# Tuning a nanobody against a paired amphipathic helix protein

Target, a paired amphipathic helix protein from Medicago truncatula (possibly one domain of it): MKPQKMKRIYANRPVVDYEYVARYVMKVKTRFQHAGHVYSSFLDILQMYRQKEKNLDEVIREVAILFQGHDDLIHEFANFLPLRG

Starting binder, a 118-residue nanobody: EVQLVESGGGLVQPGGSLRLSCTASGMLFDISRMGWYRQAPGNQRELAATISSGGSTNYADSVKGRFTISRDKNTVYLQMNSLKPEDTAVYYCHLALEFLPPFTADYWGQGTQVTVSS

The site is mostly helical. At the start, the binder's CDR3 loop lies against a hydrophobic patch including target V21, V25, L46, F77 and F80, while CDR1 meets target A22, M26, K29 and Y39. Numbering runs sequentially along each chain, without an antibody scheme.

Every structure and binding effect here is a computed prediction, however plausible, and none is measured. Each round mutates the parent sequence, meaning the best design so far, and is judged against it. Residues belong to the binder unless marked as the target's.

## CDR3 and its CDR1 neighbours

Q: Does I31→V + Y107→H leave binding intact?

A: No, it impairs predicted binding. I31 grazes target V21, V25 and L43, and Y107 grazes target Y18. Both replacements are smaller, which may loosen the fit, but the variant cannot be placed reliably and neither mutation can be singled out.

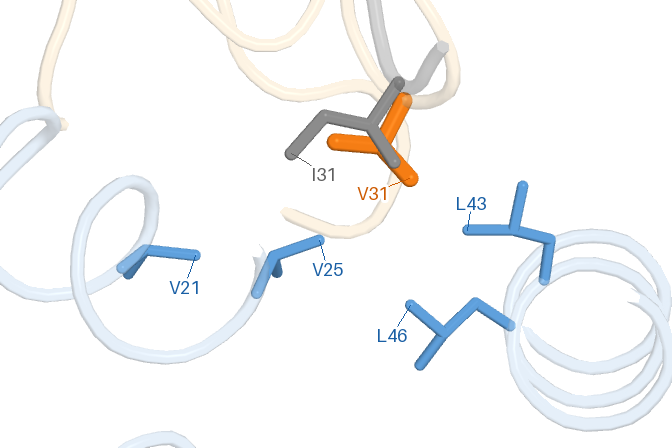
I31→V near target V21, V25, L43 and L46, with the old side chain gray, the new one orange and the target's residues blue. Only one of the repeated predictions is pictured each time, with dashes for its possible hydrogen bonds; the text counts only contacts that most of the models share.

Q: Gain, loss or no change from F99→Y + Y107→F?

A: A predicted loss, with no dependable model of the complex. F99 sits among target V21, V25, L46 and F80, where tyrosine's hydroxyl may be hard to bury. Removing the hydroxyl of Y107, beside target Y18, could also contribute.

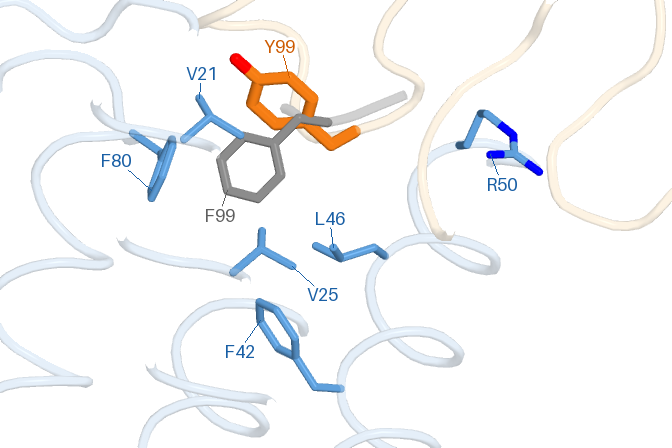
F99→Y among target V21, V25, F42, L46 and F80.

Q: What happens to binding with L97→Y?

A: Predicted binding is roughly unchanged, and the parent sequence stays. Both side chains rest against target Y18, so the ring seems to fit without adding anything.

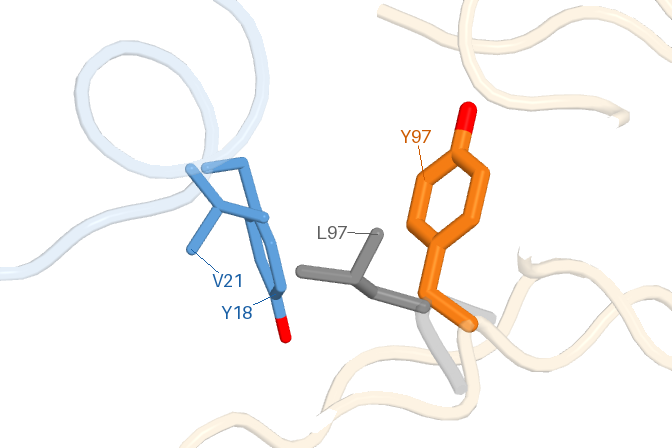
L97→Y beside target Y18 and V21.

Q: Is L100→Y affinity-enhancing, affinity-reducing or affinity-neutral?

A: Affinity-reducing, by prediction. L100 nestles against target L46, Y49 and F77, whereas the tyrosine variant finds no convincing placement. A larger, more polar side chain probably suits this greasy spot poorly.

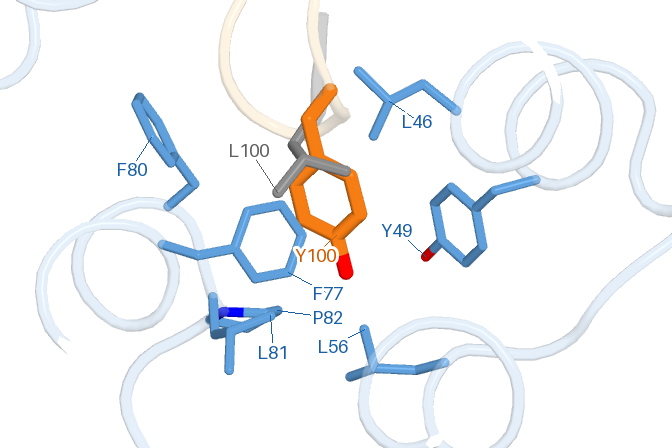
L100→Y near target L46, Y49, F77 and F80.

Q: Does L28→R + A96→L strengthen binding?

A: Yes, predicted binding is far stronger, and both mutations enter the parent sequence. R28 keeps leucine's contact with target A22, and L96 brushes target R50, where alanine had no steady partner.

The binder also shifts. D30 gives up its salt bridge to target K29 and its hydrogen bond and packing with target Y39. In exchange, D30 and I31 settle against target M26, and I31 against target A22. This reseating may explain the gain, though the round cannot divide the credit.

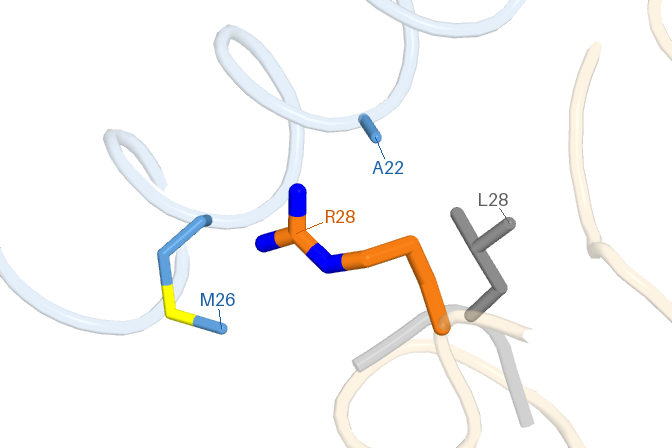
L28→R beside target A22 and M26.

Q: Does F103→L leave binding intact?

A: No, predicted binding is severely impaired. F103 covers target V16 and V21, and with leucine the binder has no reliable position. The broad ring seems necessary to cover this surface.

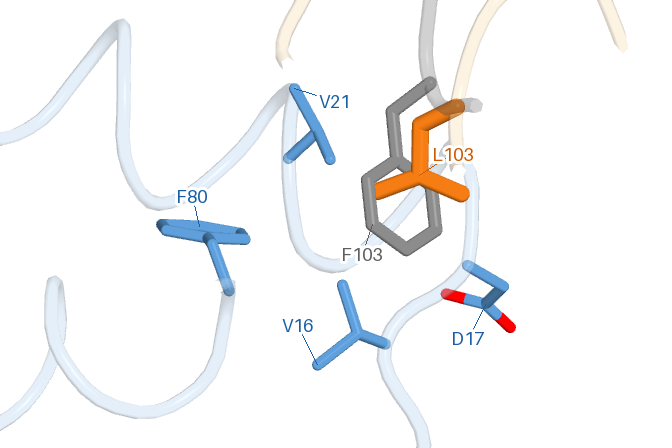
F103→L near target V16, V21 and F80.

## CDR2 and the target's polar rim

Q: Gain, loss or no change from G54→D?

A: A large predicted loss. Glycine only skims target Y39 and L43, while aspartate presses against both and hydrogen-bonds to target S40. I31 loses its contact with target M26, but the contacts hardly explain so large a drop.

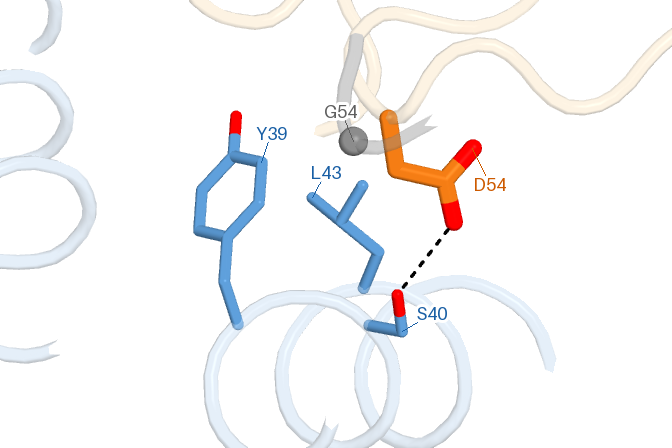
G54→D beside target Y39, S40 and L43.

Q: What happens to binding with S56→R + L96→M?

A: Predicted binding improves, and both mutations are carried forward. Position 56 trades a hydrogen bond to target S40 for a salt bridge with target D44, which suits a long, positive side chain. M96 brushes target R50 as leucine did, while E98 gains contact with target L43 and P101 with target R50. The salt bridge is a plausible cause, but it is not isolated.

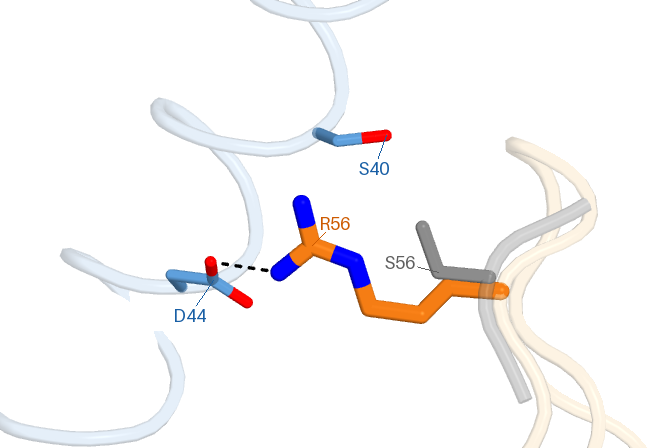
S56→R beside target S40 and D44.

## The hydrophobic pocket and its edges

Q: How does F99→L + T104→R affect affinity?

A: It is predicted to be strongly affinity-reducing, and the model cannot settle on a complex. F99 fills a pocket of target V21, Y24, V25, F42, L46 and F80, which leucine may underfill. T104 lies against target R50, so arginine there could add repulsion.

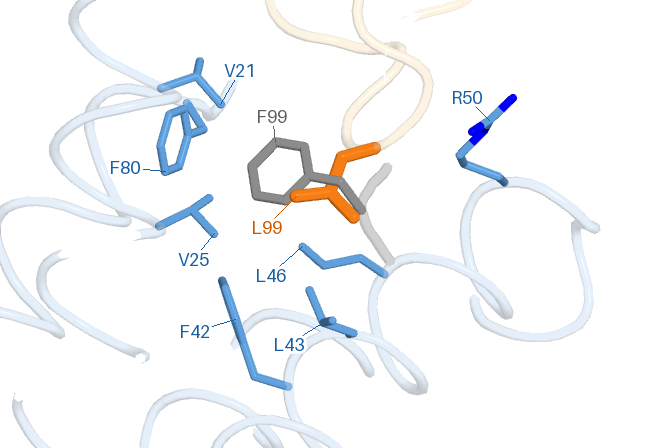
F99→L among target V21, V25, F42, L46 and F80.

Q: Does R33→K + F99→I strengthen binding?

A: No, predicted binding gets weaker. K33 grazes target Q47 just as arginine does. I99 keeps the backbone hydrogen bond to target R50 and touches target Y18, V21 and V25, but loses target Y24, F42, L46 and F80. The emptier pocket is the likelier cause.

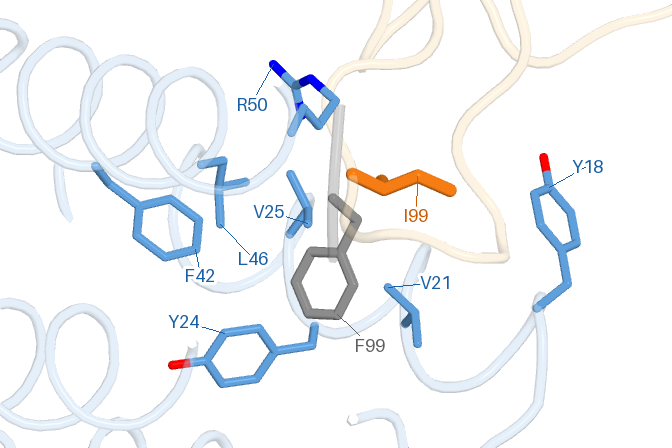
F99→I near target Y18, V21, V25, F42 and L46.

Q: Does R28→L leave binding intact?

A: No, predicted binding falls sharply. R28 has no steady partner in this parent sequence, while leucine leans on target A22 and V25. D30 regains its salt bridge to target K29, but I31 loses target A22 and M26. CDR1 seems to slip back toward its starting arrangement, so added contact at one position may cost its neighbours.

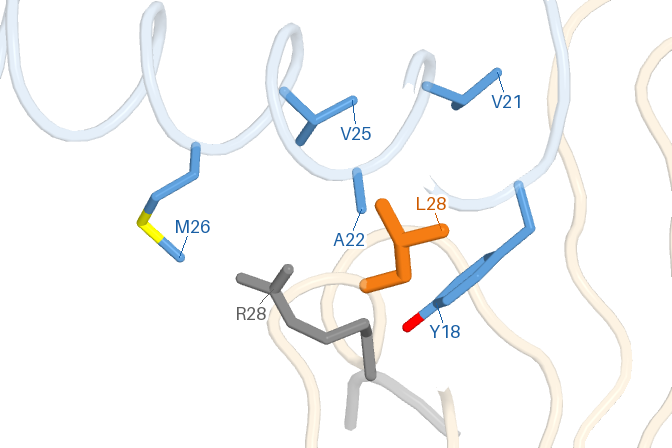
R28→L near target A22, V25 and M26.

Q: Gain, loss or no change from M96→A + F103→R?

A: A large predicted loss, without a trustworthy placement. M96 has only slight contact with target R50, but F103 covers target V16, V21 and F80. A charge on that nonpolar surface is the likelier problem, though the shorter residue at 96 may matter too.

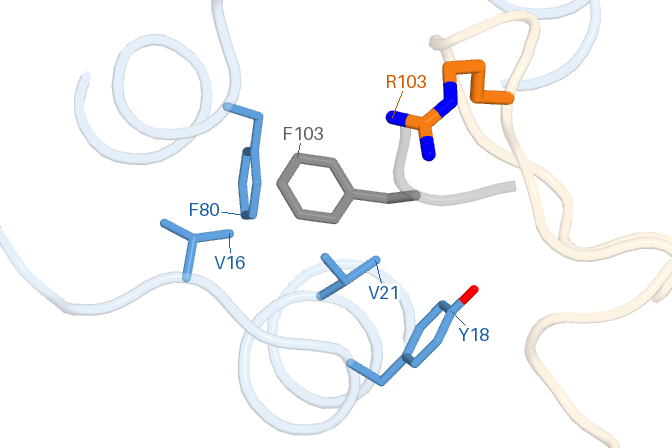
F103→R near target V16, V21 and F80, with the variant laid onto the earlier design's pose.

## Across the three loops

Q: What happens to binding with G54→D in the current parent sequence?

A: Predicted binding improves, and D54 is kept. Where glycine skims target Y39, S40 and L43, aspartate fits against them and hydrogen-bonds to target S40. R56 also gains a hydrogen bond to that serine's backbone.

The same mutation hurt before R56 and M96 arrived. Perhaps the nearby arginine now offsets the aspartate's charge.

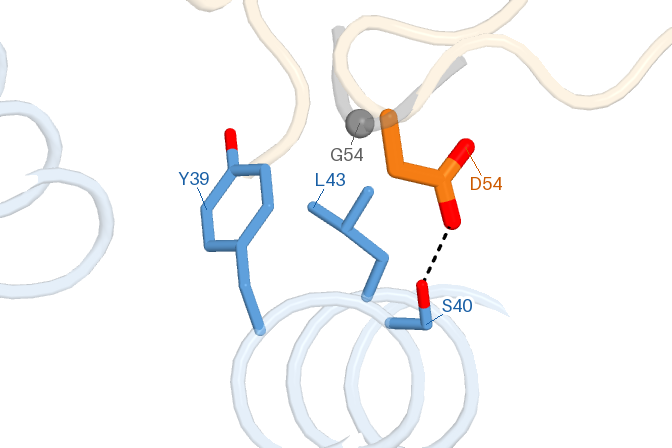
G54→D beside target Y39, S40 and L43.

Q: Which way does F99→L + F103→L move affinity?

A: It is strongly affinity-reducing in the prediction. L99 keeps its backbone hydrogen bond to target R50, but its packing shrinks to target Y18 and V21. L103 retains target V21 and loses target V16 and F80. Leucine is hydrophobic too, so size and shape appear to matter.

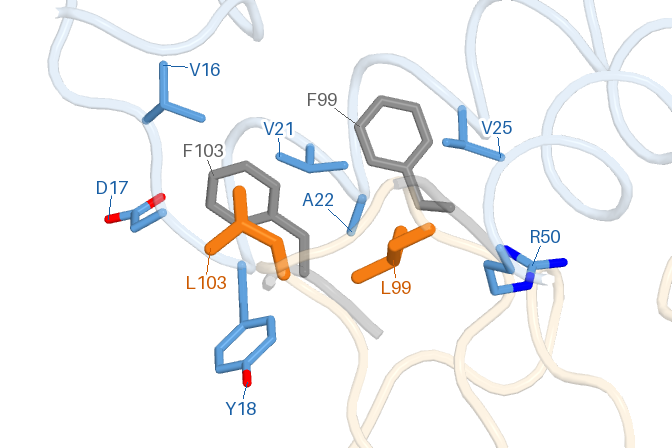
F99→L + F103→L near target V16, Y18, V21 and V25.

Q: Does R28→L + M96→L strengthen binding?

A: No, predicted binding stays about the same, and the parent sequence stands. L28 rests on target Y18, which arginine only grazes, and position 96 still brushes target R50. M27 gains target E19 and A22, while F99 loses its backbone hydrogen bond to target R50. Such exchanges may cancel out.

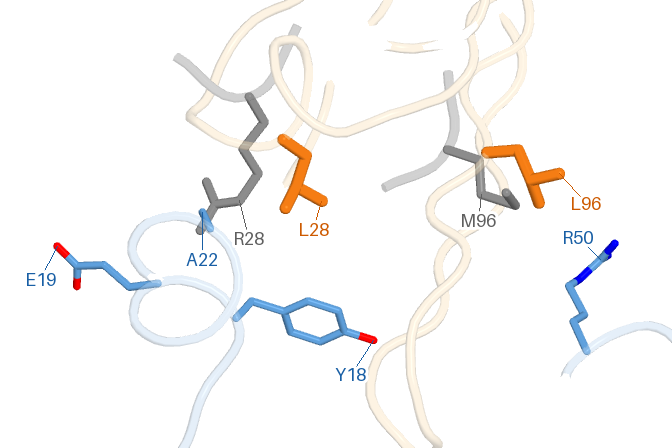
R28→L + M96→L near target Y18, E19, A22 and R50.

Q: Does D30→W + F99→V leave binding intact?

A: No, predicted binding is much weaker. D30 touches target M26 and makes a backbone hydrogen bond with target K29, whereas tryptophan merely brushes target Y18. V99 reaches target Y18 and V21 but leaves most of the pocket empty. Either change could be costly.

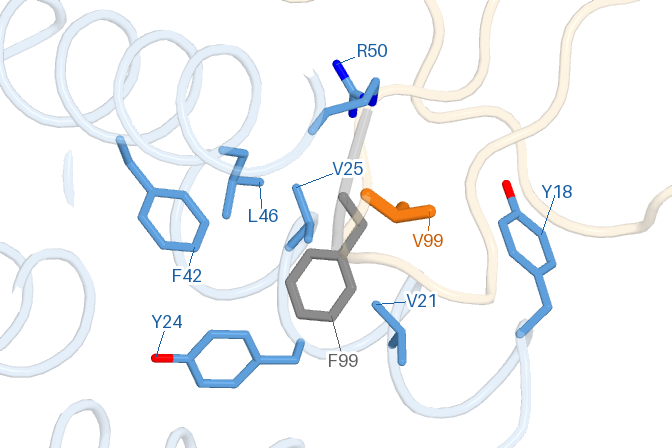
F99→V near target Y18, V21, V25, F42 and L46.

Q: Gain, loss or no change from R56→K + E98→D?

A: A large predicted loss. K56 keeps the salt bridge with target D44 but lacks arginine's hydrogen bond to the backbone of target S40. D98 trades contact with target L43 for a salt bridge with target R50, and S53 loses its backbone hydrogen bond to target K29. Preserving charge evidently is not enough, perhaps because reach and hydrogen-bond geometry change.

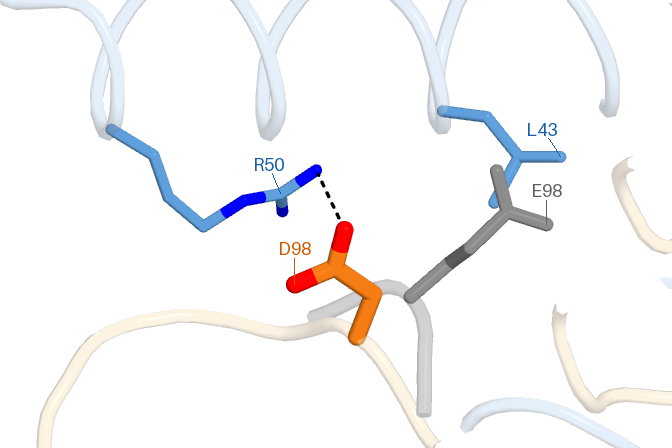
E98→D near target L43 and R50.

Q: What happens to binding with R28→L alone, now that D54 is present?

A: Very little is predicted to change, so R28 stays. Either residue just grazes target Y18 and A22. M27 gains target E19 and A22, and F99 loses target F77. This reversal was costly before, so D54 may steady the binder enough to make position 28 less important.

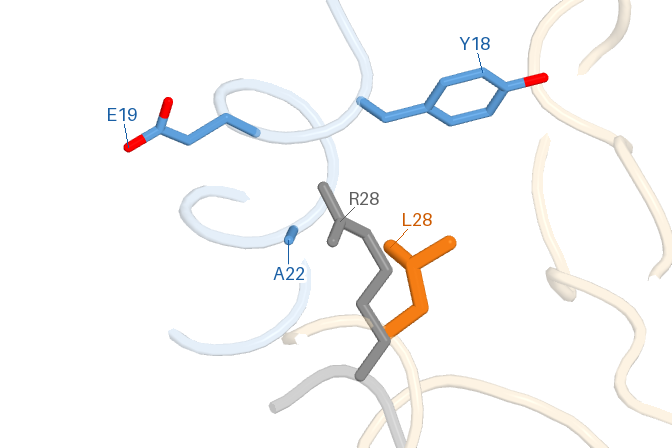
R28→L near target Y18, E19 and A22.

Q: Is F99→V + P101→W affinity-enhancing, affinity-reducing or affinity-neutral?

A: Strongly affinity-reducing, by prediction, with no credible bound arrangement. Valine removes the pocket-filling ring, and tryptophan replaces a proline lying against target Y49 and R50. Losing that proline could also reshape the loop.

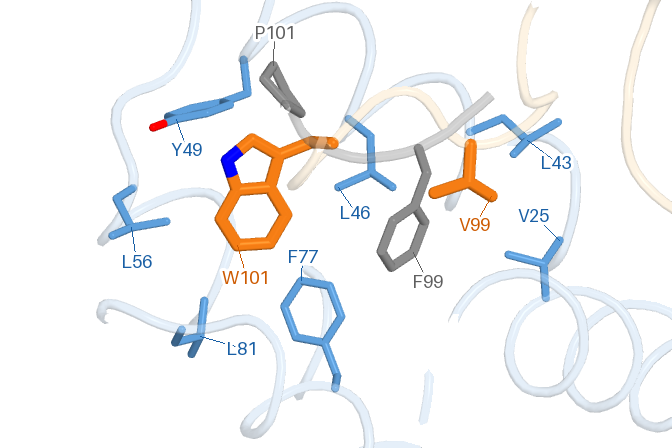
F99→V + P101→W near target V25, L46, Y49 and F77.

## The whole interface

The best design carries L28→R + G54→D + S56→R + A96→M. It has a confidently modelled interface and is predicted to bind far better than the starting nanobody.

Final sequence: EVQLVESGGGLVQPGGSLRLSCTASGMRFDISRMGWYRQAPGNQRELAATISSDGRTNYADSVKGRFTISRDKNTVYLQMNSLKPEDTAVYYCHLMLEFLPPFTADYWGQGTQVTVSS

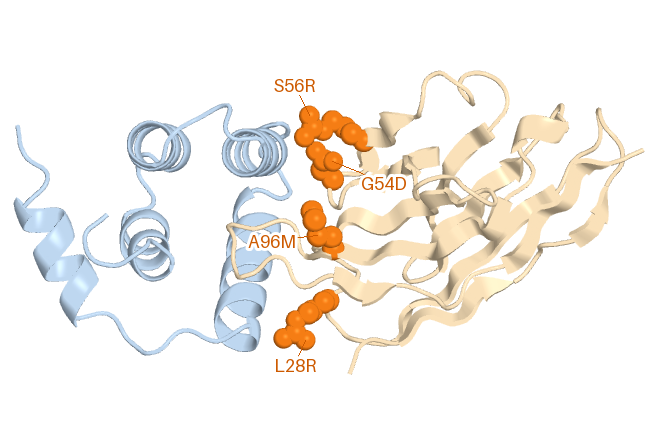
The final complex, with the target pale blue, the binder pale orange and side chains that differ from the start as orange spheres.

The predictions favor a hydrophobic CDR3 core: phenylalanine at 99 in the pocket around target V21, V25, F42 and L46, leucine at 100 against target Y49 and F77, and phenylalanine at 103 over target V16 and F80. Every variant replacing one of these fares worse, although F99 is never changed alone.

At the rim, they favor arginine at 56 reaching target D44, and aspartate at 54 bonding to target S40, though the aspartate helps only once R56 and M96 are present. In CDR1, they favor an arrangement that holds hydrophobic I31 against target A22 and M26. Position 97 tolerates leucine or tyrosine, and position 28 accepts arginine or leucine once D54 is in place.

They argue against shrinking the core rings, adding hydroxyls or charges to that core, and assuming that a like-for-like swap or an extra contact will help.